A site made of exposed strands and neighboring loops poses a mixed chemical problem. Hydrophobic side chains lie beside charged ones, so a binder has to cover greasy surface while finding partners for the polar groups it shields from water. Here the site belongs to a DUF2283 domain-containing protein from unclassified Spirochaetota, and the binder is a 126-residue nanobody.

Target sequence: MKNLIIRDDQISLDFAVIEGEDFNSLIYAEQKGVGQNIDAMDEKGNTLTLRIDSIIDGRMVVQITEMIPPAKKPRA

Starting binder: QVQLVESGGGLVQAGDSLRLSCAASGRTSSIKIMAWFRQAPGKEREFVAAIYIVVDLPYYADSVRGRFTISKDNAKNTVNLRMNSLKSEDTAIYYCAAVIPNGSVNLENEGDYDYWGQGTQVTVSS

This is the structural model for those sequences.
């Protein structure tokens, strides 16, 4: 399974744009389409659920529908 | 709860440029997509261009790609359509439309748009 990381510069509010190798993998290898969910992480370690909103000219617009922060660690 | 007002329409000659603006007011922070549609006399309303507001990502109908540019103003709440190399077949009433978040959207389907402006006439004479 590919680990998809969404960089901060791909995100605006609760939307992100996926393109390039990640787009190709999602479309051609995993055959993802509009309305389907994608598991990902952001650069802060949050677990993201992304819903594919549109596919436009080699770009995928997704909405972040769930964000789960990493578990807090007690200080030793 | 969103109101859309178009401006900038008018009579121009083929080859001219024209800039339409759409000002949104009300609960505009919920707007996901703004778009332009047009309706020529005797024809069904057709998609022209759309933009995802927060990611600033435009999308165009094939008939206008390369000639029209949709953009948002940095002041947000305003979307512009710059129309270059106008042709007589671009003559139509141009409508601004908007979508609030509610699942996936087919950008070209007018039925997916929640709010509409009154329209502005663009007439291109030869």
């Amino acid at each position: 399974m590919k680990n998809l990381i969404i960089r901060d510069d791909q995100i605006s509010l609760d939307f992100a744009v996926i393109e390039g190798e990640d787009f190709n993998s999602l479309i051609y290898a995993e055959q993802k389409g509009v309305g389907q969910n994608i598991d990902a992480m952001d650069e802060k370690g949050n677990t993201l659920t992304l819903r594919i909103d549109s596919i436009i000219d080699g770009r995928m617009v997704v909405q972040i529908t769930e964000m789960i922060p990493p578990a807090k660690k007690p200080r030793a | 709860q969103v109101q859309l007002v178009e401006s900038g329409g008018g009579l121009v000659q083929a080859g001219d440029s024209l800039r339409l603006s759409c000002a949104a007011s009300g609960r505009t922070s919920s707007i996901k997509i703004m778009a332009w549609f047009r309706q020529a006399p005797g024809k069904e309303r057709e998609f022209v261009a759309a933009i995802y507001i927060v990611v600033d990502l435009p999308y165009y109908a094939d008939s206008v790609r390369g000639r029209f540019t949709i953009s948002k103003d940095n002041a947000k709440n305003t979307v512009n359509l710059r129309m270059n190399s106008l042709k007589s077949e671009d003559t139509a009433i141009y409508y601004c439309a908007a979508v609030i978040p509610n699942g996936s959207v087919n950008l070209e389907n007018e039925g997916d748009y929640d709010y509409w402006g009154q329209g502005t006439q663009v007439t291109v004479s030869s």

All structures and outcomes described here are computed predictions that no measurement has verified. Residues are numbered sequentially along each chain, not by an antibody scheme.

At the start, the binder's CDR1 loop places K32 against target F15 and D53. In CDR2, binder Y52 hydrogen-bonds to target D53 and S54, while binder V54, V55, L57 and Y59 cover the surrounding surface. In CDR3, binder S104 hydrogen-bonds to the backbone of target I52, and binder L107 rests on target I56. The binder's framework adds a salt bridge from R65 to target D57. Each design is built on, and compared with, the best so far, called the incumbent.

## Design 1: L107F

L107F, in CDR3, is evaluated for its effect on binding, and the prediction is unfavorable. The leucine rests on target I56, whereas the phenylalanine variant cannot be placed reliably on the target. A rigid aromatic ring may fit poorly in a space that accepts leucine.

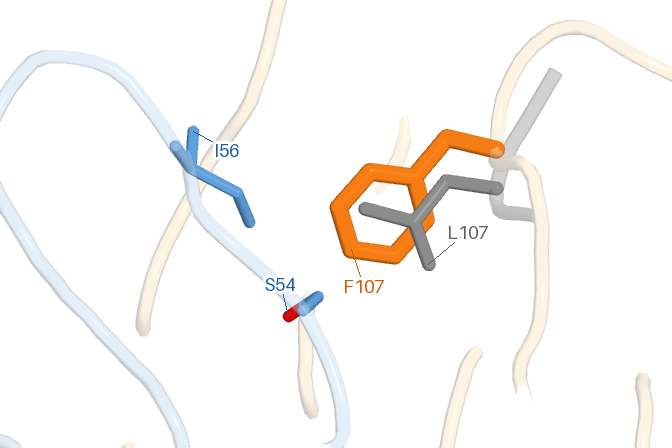
L107F beside target S54 and I56, with the old side chain in gray, the new one in orange and target residues in blue. Here and below, any dashes link polar atoms that lie close in one sampled model; the text follows the consensus of the predictions, so the two can differ.

## Design 2: P101R/G111Y

For the P101R/G111Y variant, predicted affinity holds steady. Of these CDR3 residues, P101 only grazes target Q63, and G111 has no lasting contact. Neither replacement finds a stable partner despite its longer reach, and the starting binder remains the incumbent.

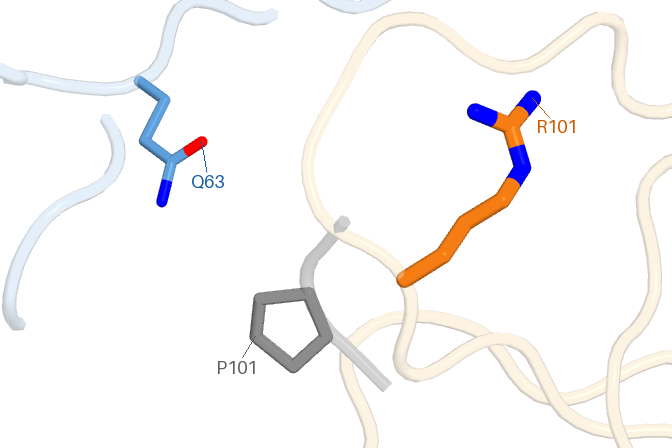
P101R near target Q63.

## Design 3: V54A

The binder carrying V54A, in CDR2, is predicted to outperform the incumbent. Valine lies against target S12 and L13. Alanine keeps the L13 contact, touches target F15 and hydrogen-bonds through its backbone to S12, while binder V55 gains contact with target A16. Trimming the branched side chain probably lets the loop settle closer. V54A is carried forward.

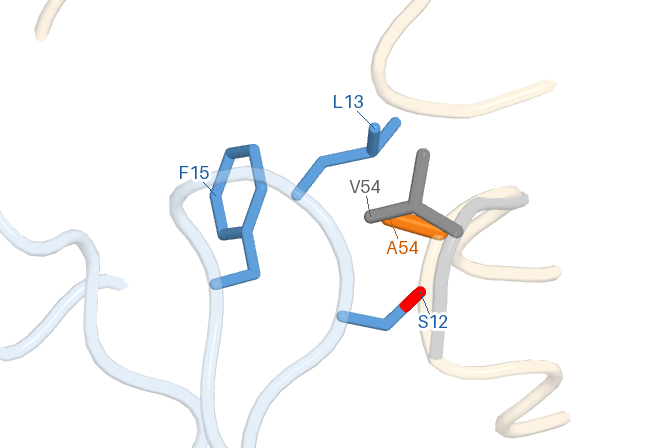
V54A with target S12, L13 and F15.

## Design 4: G103Q

G103Q yields a binder expected to grip the target just as firmly as the incumbent. This CDR3 position only brushes target R51 and D53 with either residue. Glutamine's amide could hydrogen-bond to both, but no such bond appears, and the mutation is set aside.

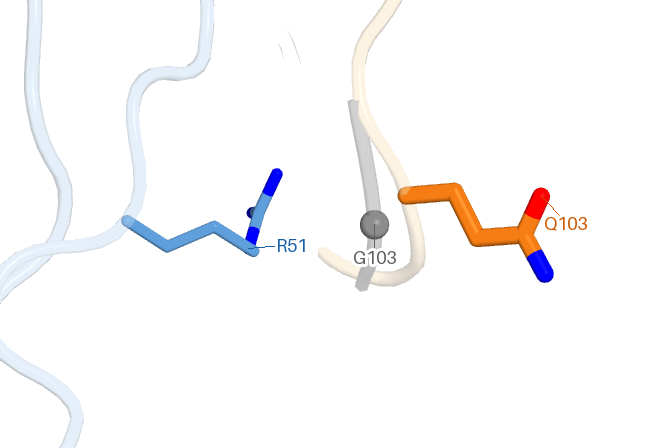
G103Q near target R51.

## Design 5: P101R

Relative to the incumbent, P101R alone makes an equivalent binder in the model. Neither proline nor arginine holds a contact with the target in this background, so the added positive charge has no evident partner. The incumbent stays.

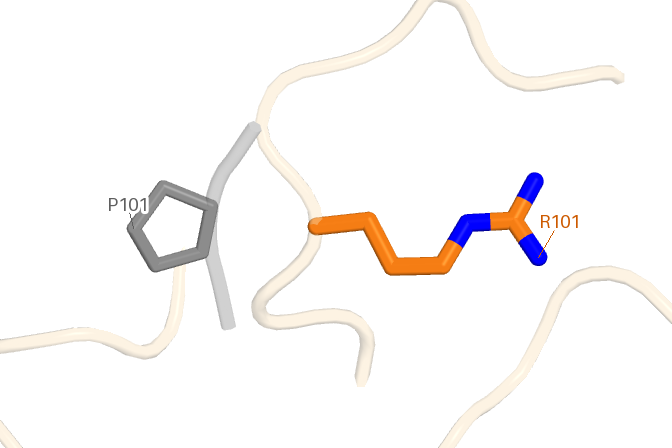
P101R, with no target residue close enough to draw.

## Design 6: N102G

N102G, in CDR3, is assessed for its effect on binding, and the computed call is neutral. Asparagine skims target R51 and Q63, while glycine makes a backbone hydrogen bond to R51. A new bond does not guarantee a net gain, and the incumbent is unchanged.

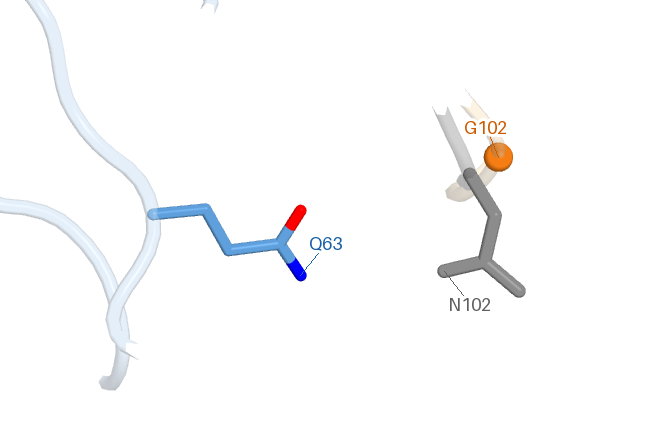
N102G near target Q63.

## Design 7: Y52R/L107I

For the Y52R/L107I variant, predicted affinity declines sharply. Binder Y52 hydrogen-bonds to target D53 and S54 and packs against them and target I56 and V61, while binder L107 also covers I56. The variant has no dependable bound arrangement. Arginine might seem a good partner for an aspartate, but it lacks tyrosine's broad ring. That loss is a plausible cause, although this design cannot separate the two mutations.

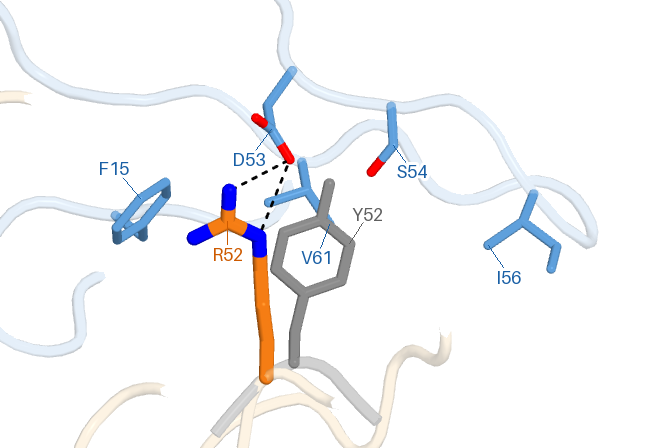
Y52R among target F15, D53, S54, I56 and V61.

## Design 8: I33V

With I33V in CDR1, the binder outperforms the incumbent in modelled binding. Neither residue is in steady contact with the target, but the adjacent binder K32 now packs against target D53, its salt-bridge partner. The effect appears indirect, perhaps a small shift in the loop once a methyl group is gone. I33V joins V54A in the incumbent.

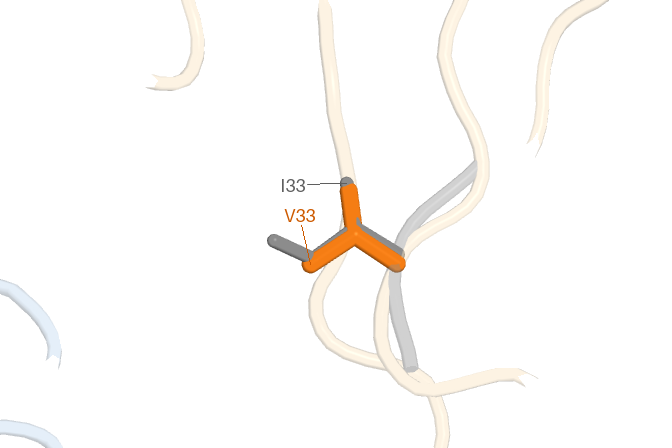
I33V, with no target residue close enough to draw.

## Design 9: K32L

K32L yields a binder predicted to grip far less firmly than the incumbent. The lysine packs against target F15 and D53, and its charged tip pairs with D53. With leucine, no convincing complex emerges. Leucine supplies hydrocarbon but cannot compensate the aspartate's charge, which suggests that packing alone is insufficient here.

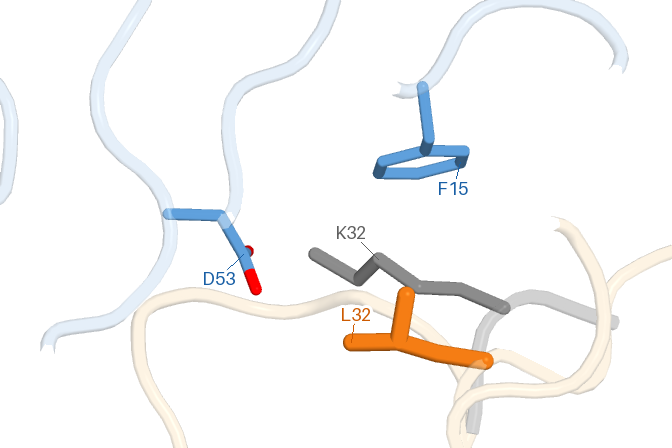
K32L beside target F15 and D53.

## Design 10: V55T

Relative to the incumbent, V55T makes the nanobody a poorer predicted binder. This CDR2 valine lies across target F15, A16 and V17, and threonine loses the A16 contact. The two side chains have nearly the same shape, so the likely cost is a hydroxyl replacing a methyl against a nonpolar stretch of strand.

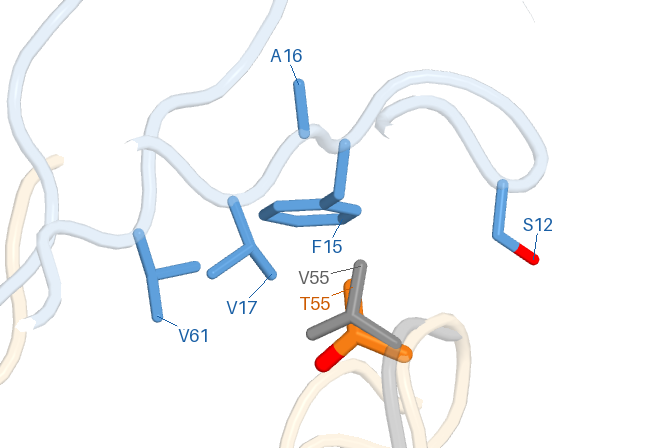
V55T with target S12, F15, A16, V17 and V61.

## Design 11: K32I/A54Y

K32I/A54Y is evaluated for binding, and the prediction is strongly unfavorable. The mutations remove the lysine that pairs with target D53 and put a large ring where alanine sits close to target S12, L13 and F15. The variant's position on the target is uncertain. Lost charge pairing and crowding both fit earlier designs, but neither can be singled out.

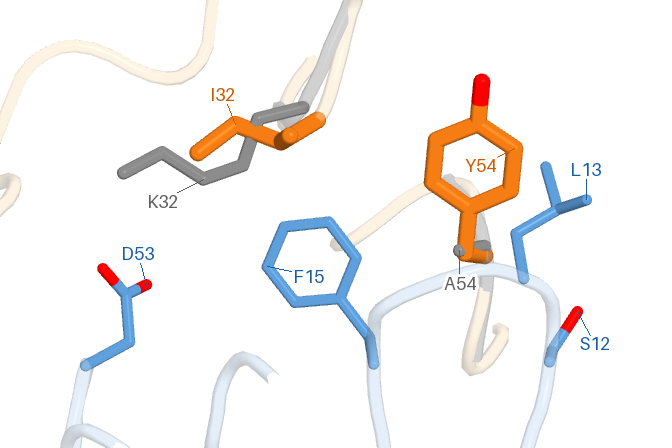
K32I and A54Y with target S12, L13, F15 and D53.

## Design 12: P101R/G103Q

For the P101R/G103Q variant, computed affinity improves. The mutated residues do little directly: R101 gives up proline's faint touch on target Q63, and Q103, like glycine, only brushes target R51 and D53. The gains appear in their neighbors. Binder N102 now hydrogen-bonds to target Q63 and, through its backbone, to R51, while binder S104 bonds to the backbone of target G35.

The pair probably reshapes CDR3. Each mutation is neutral alone in a binder lacking I33V, so the benefit may depend on their combination, on that background, or on both. The pair is carried forward.

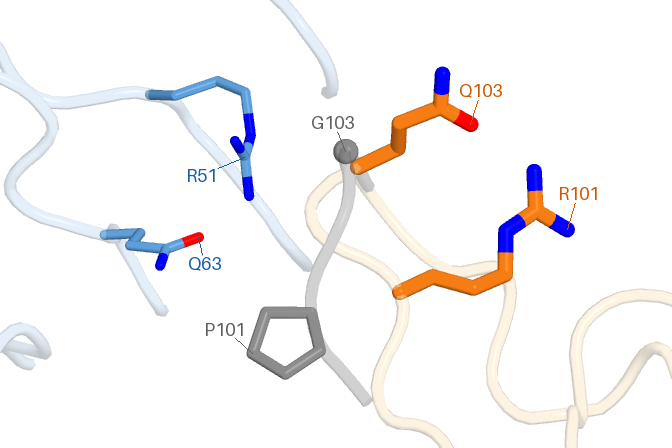
P101R and G103Q near target R51 and Q63.

## Design 13: E108P

The binder carrying E108P matches the incumbent in predicted binding. This CDR3 position has no persistent target contact before or after, yet binder N102 loses its hydrogen bonds to target R51 and Q63. The contacts do not explain why that loss has no apparent cost. E108P is not kept.

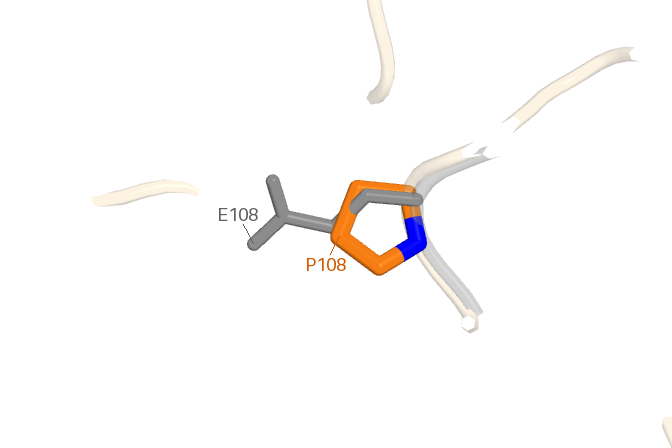
E108P, with no target residue close enough to draw.

## Design 14: L57G

L57G, in CDR2, yields a binder expected to hold the target less firmly than the incumbent. Leucine's packing against target R59 gives way to a backbone hydrogen bond, and binder V55 picks up target V61. Meanwhile, CDR3 loses hydrogen bonds from binder N102, S104 and V105 to target R51, G35 and S54, respectively. The leucine may help set the angle of the whole binder, so that its removal is felt in another loop.

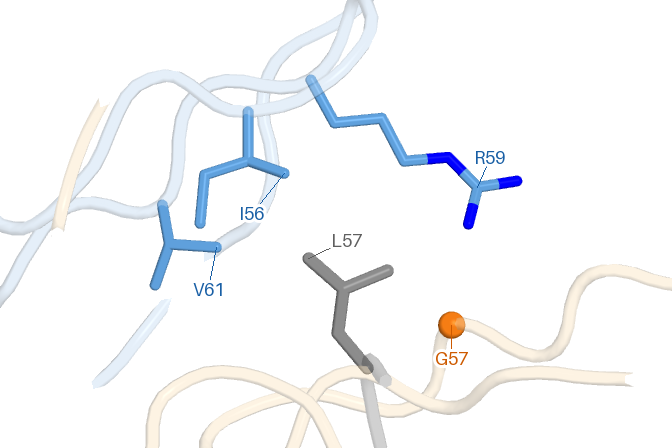
L57G with target I56, R59 and V61.

## Design 15: N102F

Relative to the incumbent, N102F gives an equivalent predicted binder. The backbone bond to target R51 survives, and the ring packs against target Q63 in place of asparagine's hydrogen bond. Binder Y52 also reaches target F15, and binder S104 bonds to R51. These exchanges bring no net gain, so the incumbent stays, but they suggest that the asparagine's amide is dispensable.

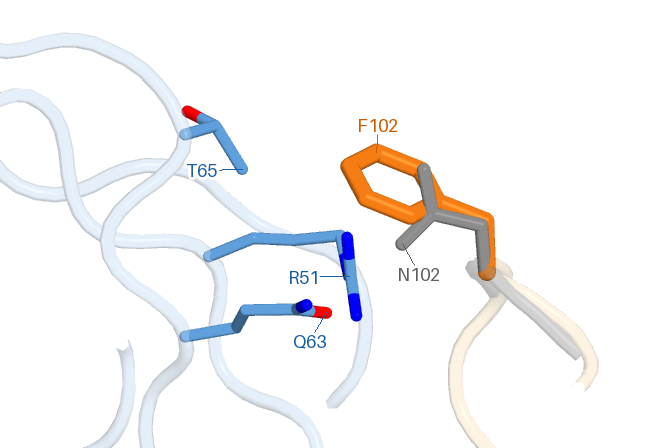
N102F beside target R51, Q63 and T65.

## Design 16: N102G

N102G is evaluated on the present incumbent, and the predicted effect on binding is strongly favorable. Glycine keeps the backbone bond to target R51 and gives up the bond to target Q63. Binder R101 now forms a salt bridge with target D14, while binder Y52 and Y59 gain packing against target F15 and D57, respectively. In exchange, Y52 leaves target I56, and binder S104 and V105 lose their bonds to target G35 and S54.

The same mutation is neutral in design 6, where I33V, P101R and G103Q are absent. Glycine allows backbone angles that other residues resist, and that freedom may pay off once there is a neighboring arginine to steer toward D14. N102G is carried forward.

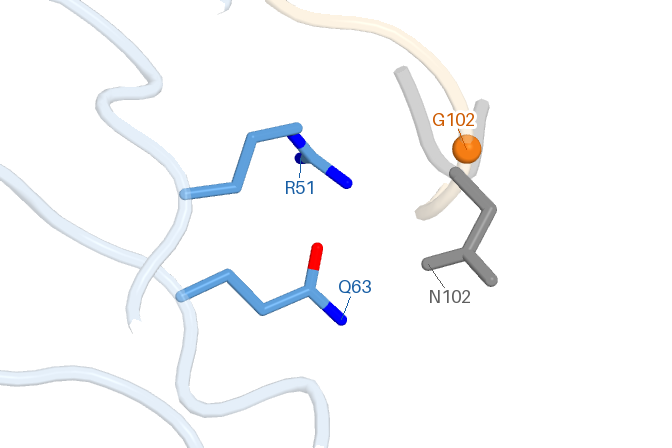
N102G beside target R51 and Q63.

## Design 17: L107I

For the L107I variant, modelled affinity declines. Isoleucine still touches target I56, but binder L57 loses its own contact with that residue. Moving the branch point seems to disturb their shared packing. Together with L107F, this suggests that the position needs leucine's shape as well as its hydrophobicity. The leucine is retained.

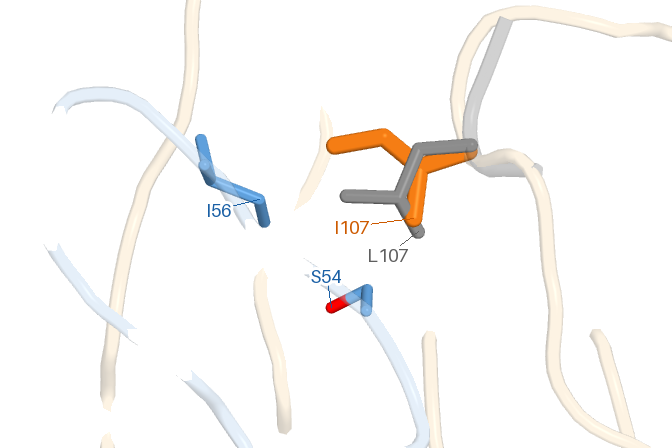
L107I beside target S54 and I56.

## What the target wants

The best design is design 16, which carries I33V/V54A/P101R/N102G/G103Q. It is predicted to bind far better than the starting nanobody, with a confidently modelled interface.

Final binder: QVQLVESGGGLVQAGDSLRLSCAASGRTSSIKVMAWFRQAPGKEREFVAAIYIAVDLPYYADSVRGRFTISKDNAKNTVNLRMNSLKSEDTAIYYCAAVIRGQSVNLENEGDYDYWGQGTQVTVSS

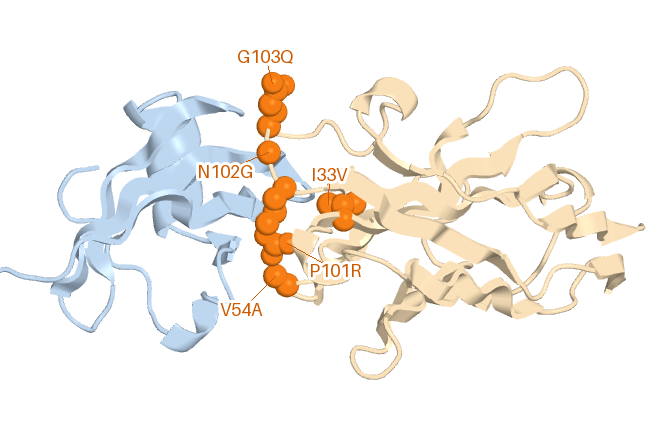
The final complex, with the target in pale blue, the binder in pale orange and side chains that differ from the start as orange spheres.

The predictions favor a binder that engages target F15 and D53 with side chains able both to pack and to make polar bonds. Lysine at binder position 32 supplies the salt bridge to D53, and tyrosine at 52 hydrogen-bonds to D53 and target S54. Around them, the preference is for closely fitted nonpolar residues: a small alanine at 54, valine at 55 along target F15 to V17, and leucines at 57 and 107 against target I56. Binder Y59 and R65 meet target D57, although no design tests them.

In CDR3, the predictions favor arginine at 101, glycine at 102 and glutamine at 103 in combination. This arrangement pairs the arginine with target D14, while binder G102, S104 and V105 hydrogen-bond along the target strand from R51 to D53. Valine at binder position 33 is also favored, without any steady target contact of its own.

The changes to avoid, by these predictions, are a purely hydrophobic residue at binder position 32, a polar one at 55, loss of the side chain at 57 and a different shape at 107. Arginine at 52 and a bulky ring at 54 are also suspect, though each appears only alongside another mutation. A neutral loop mutation, by contrast, can be worth revisiting once its neighbors have changed.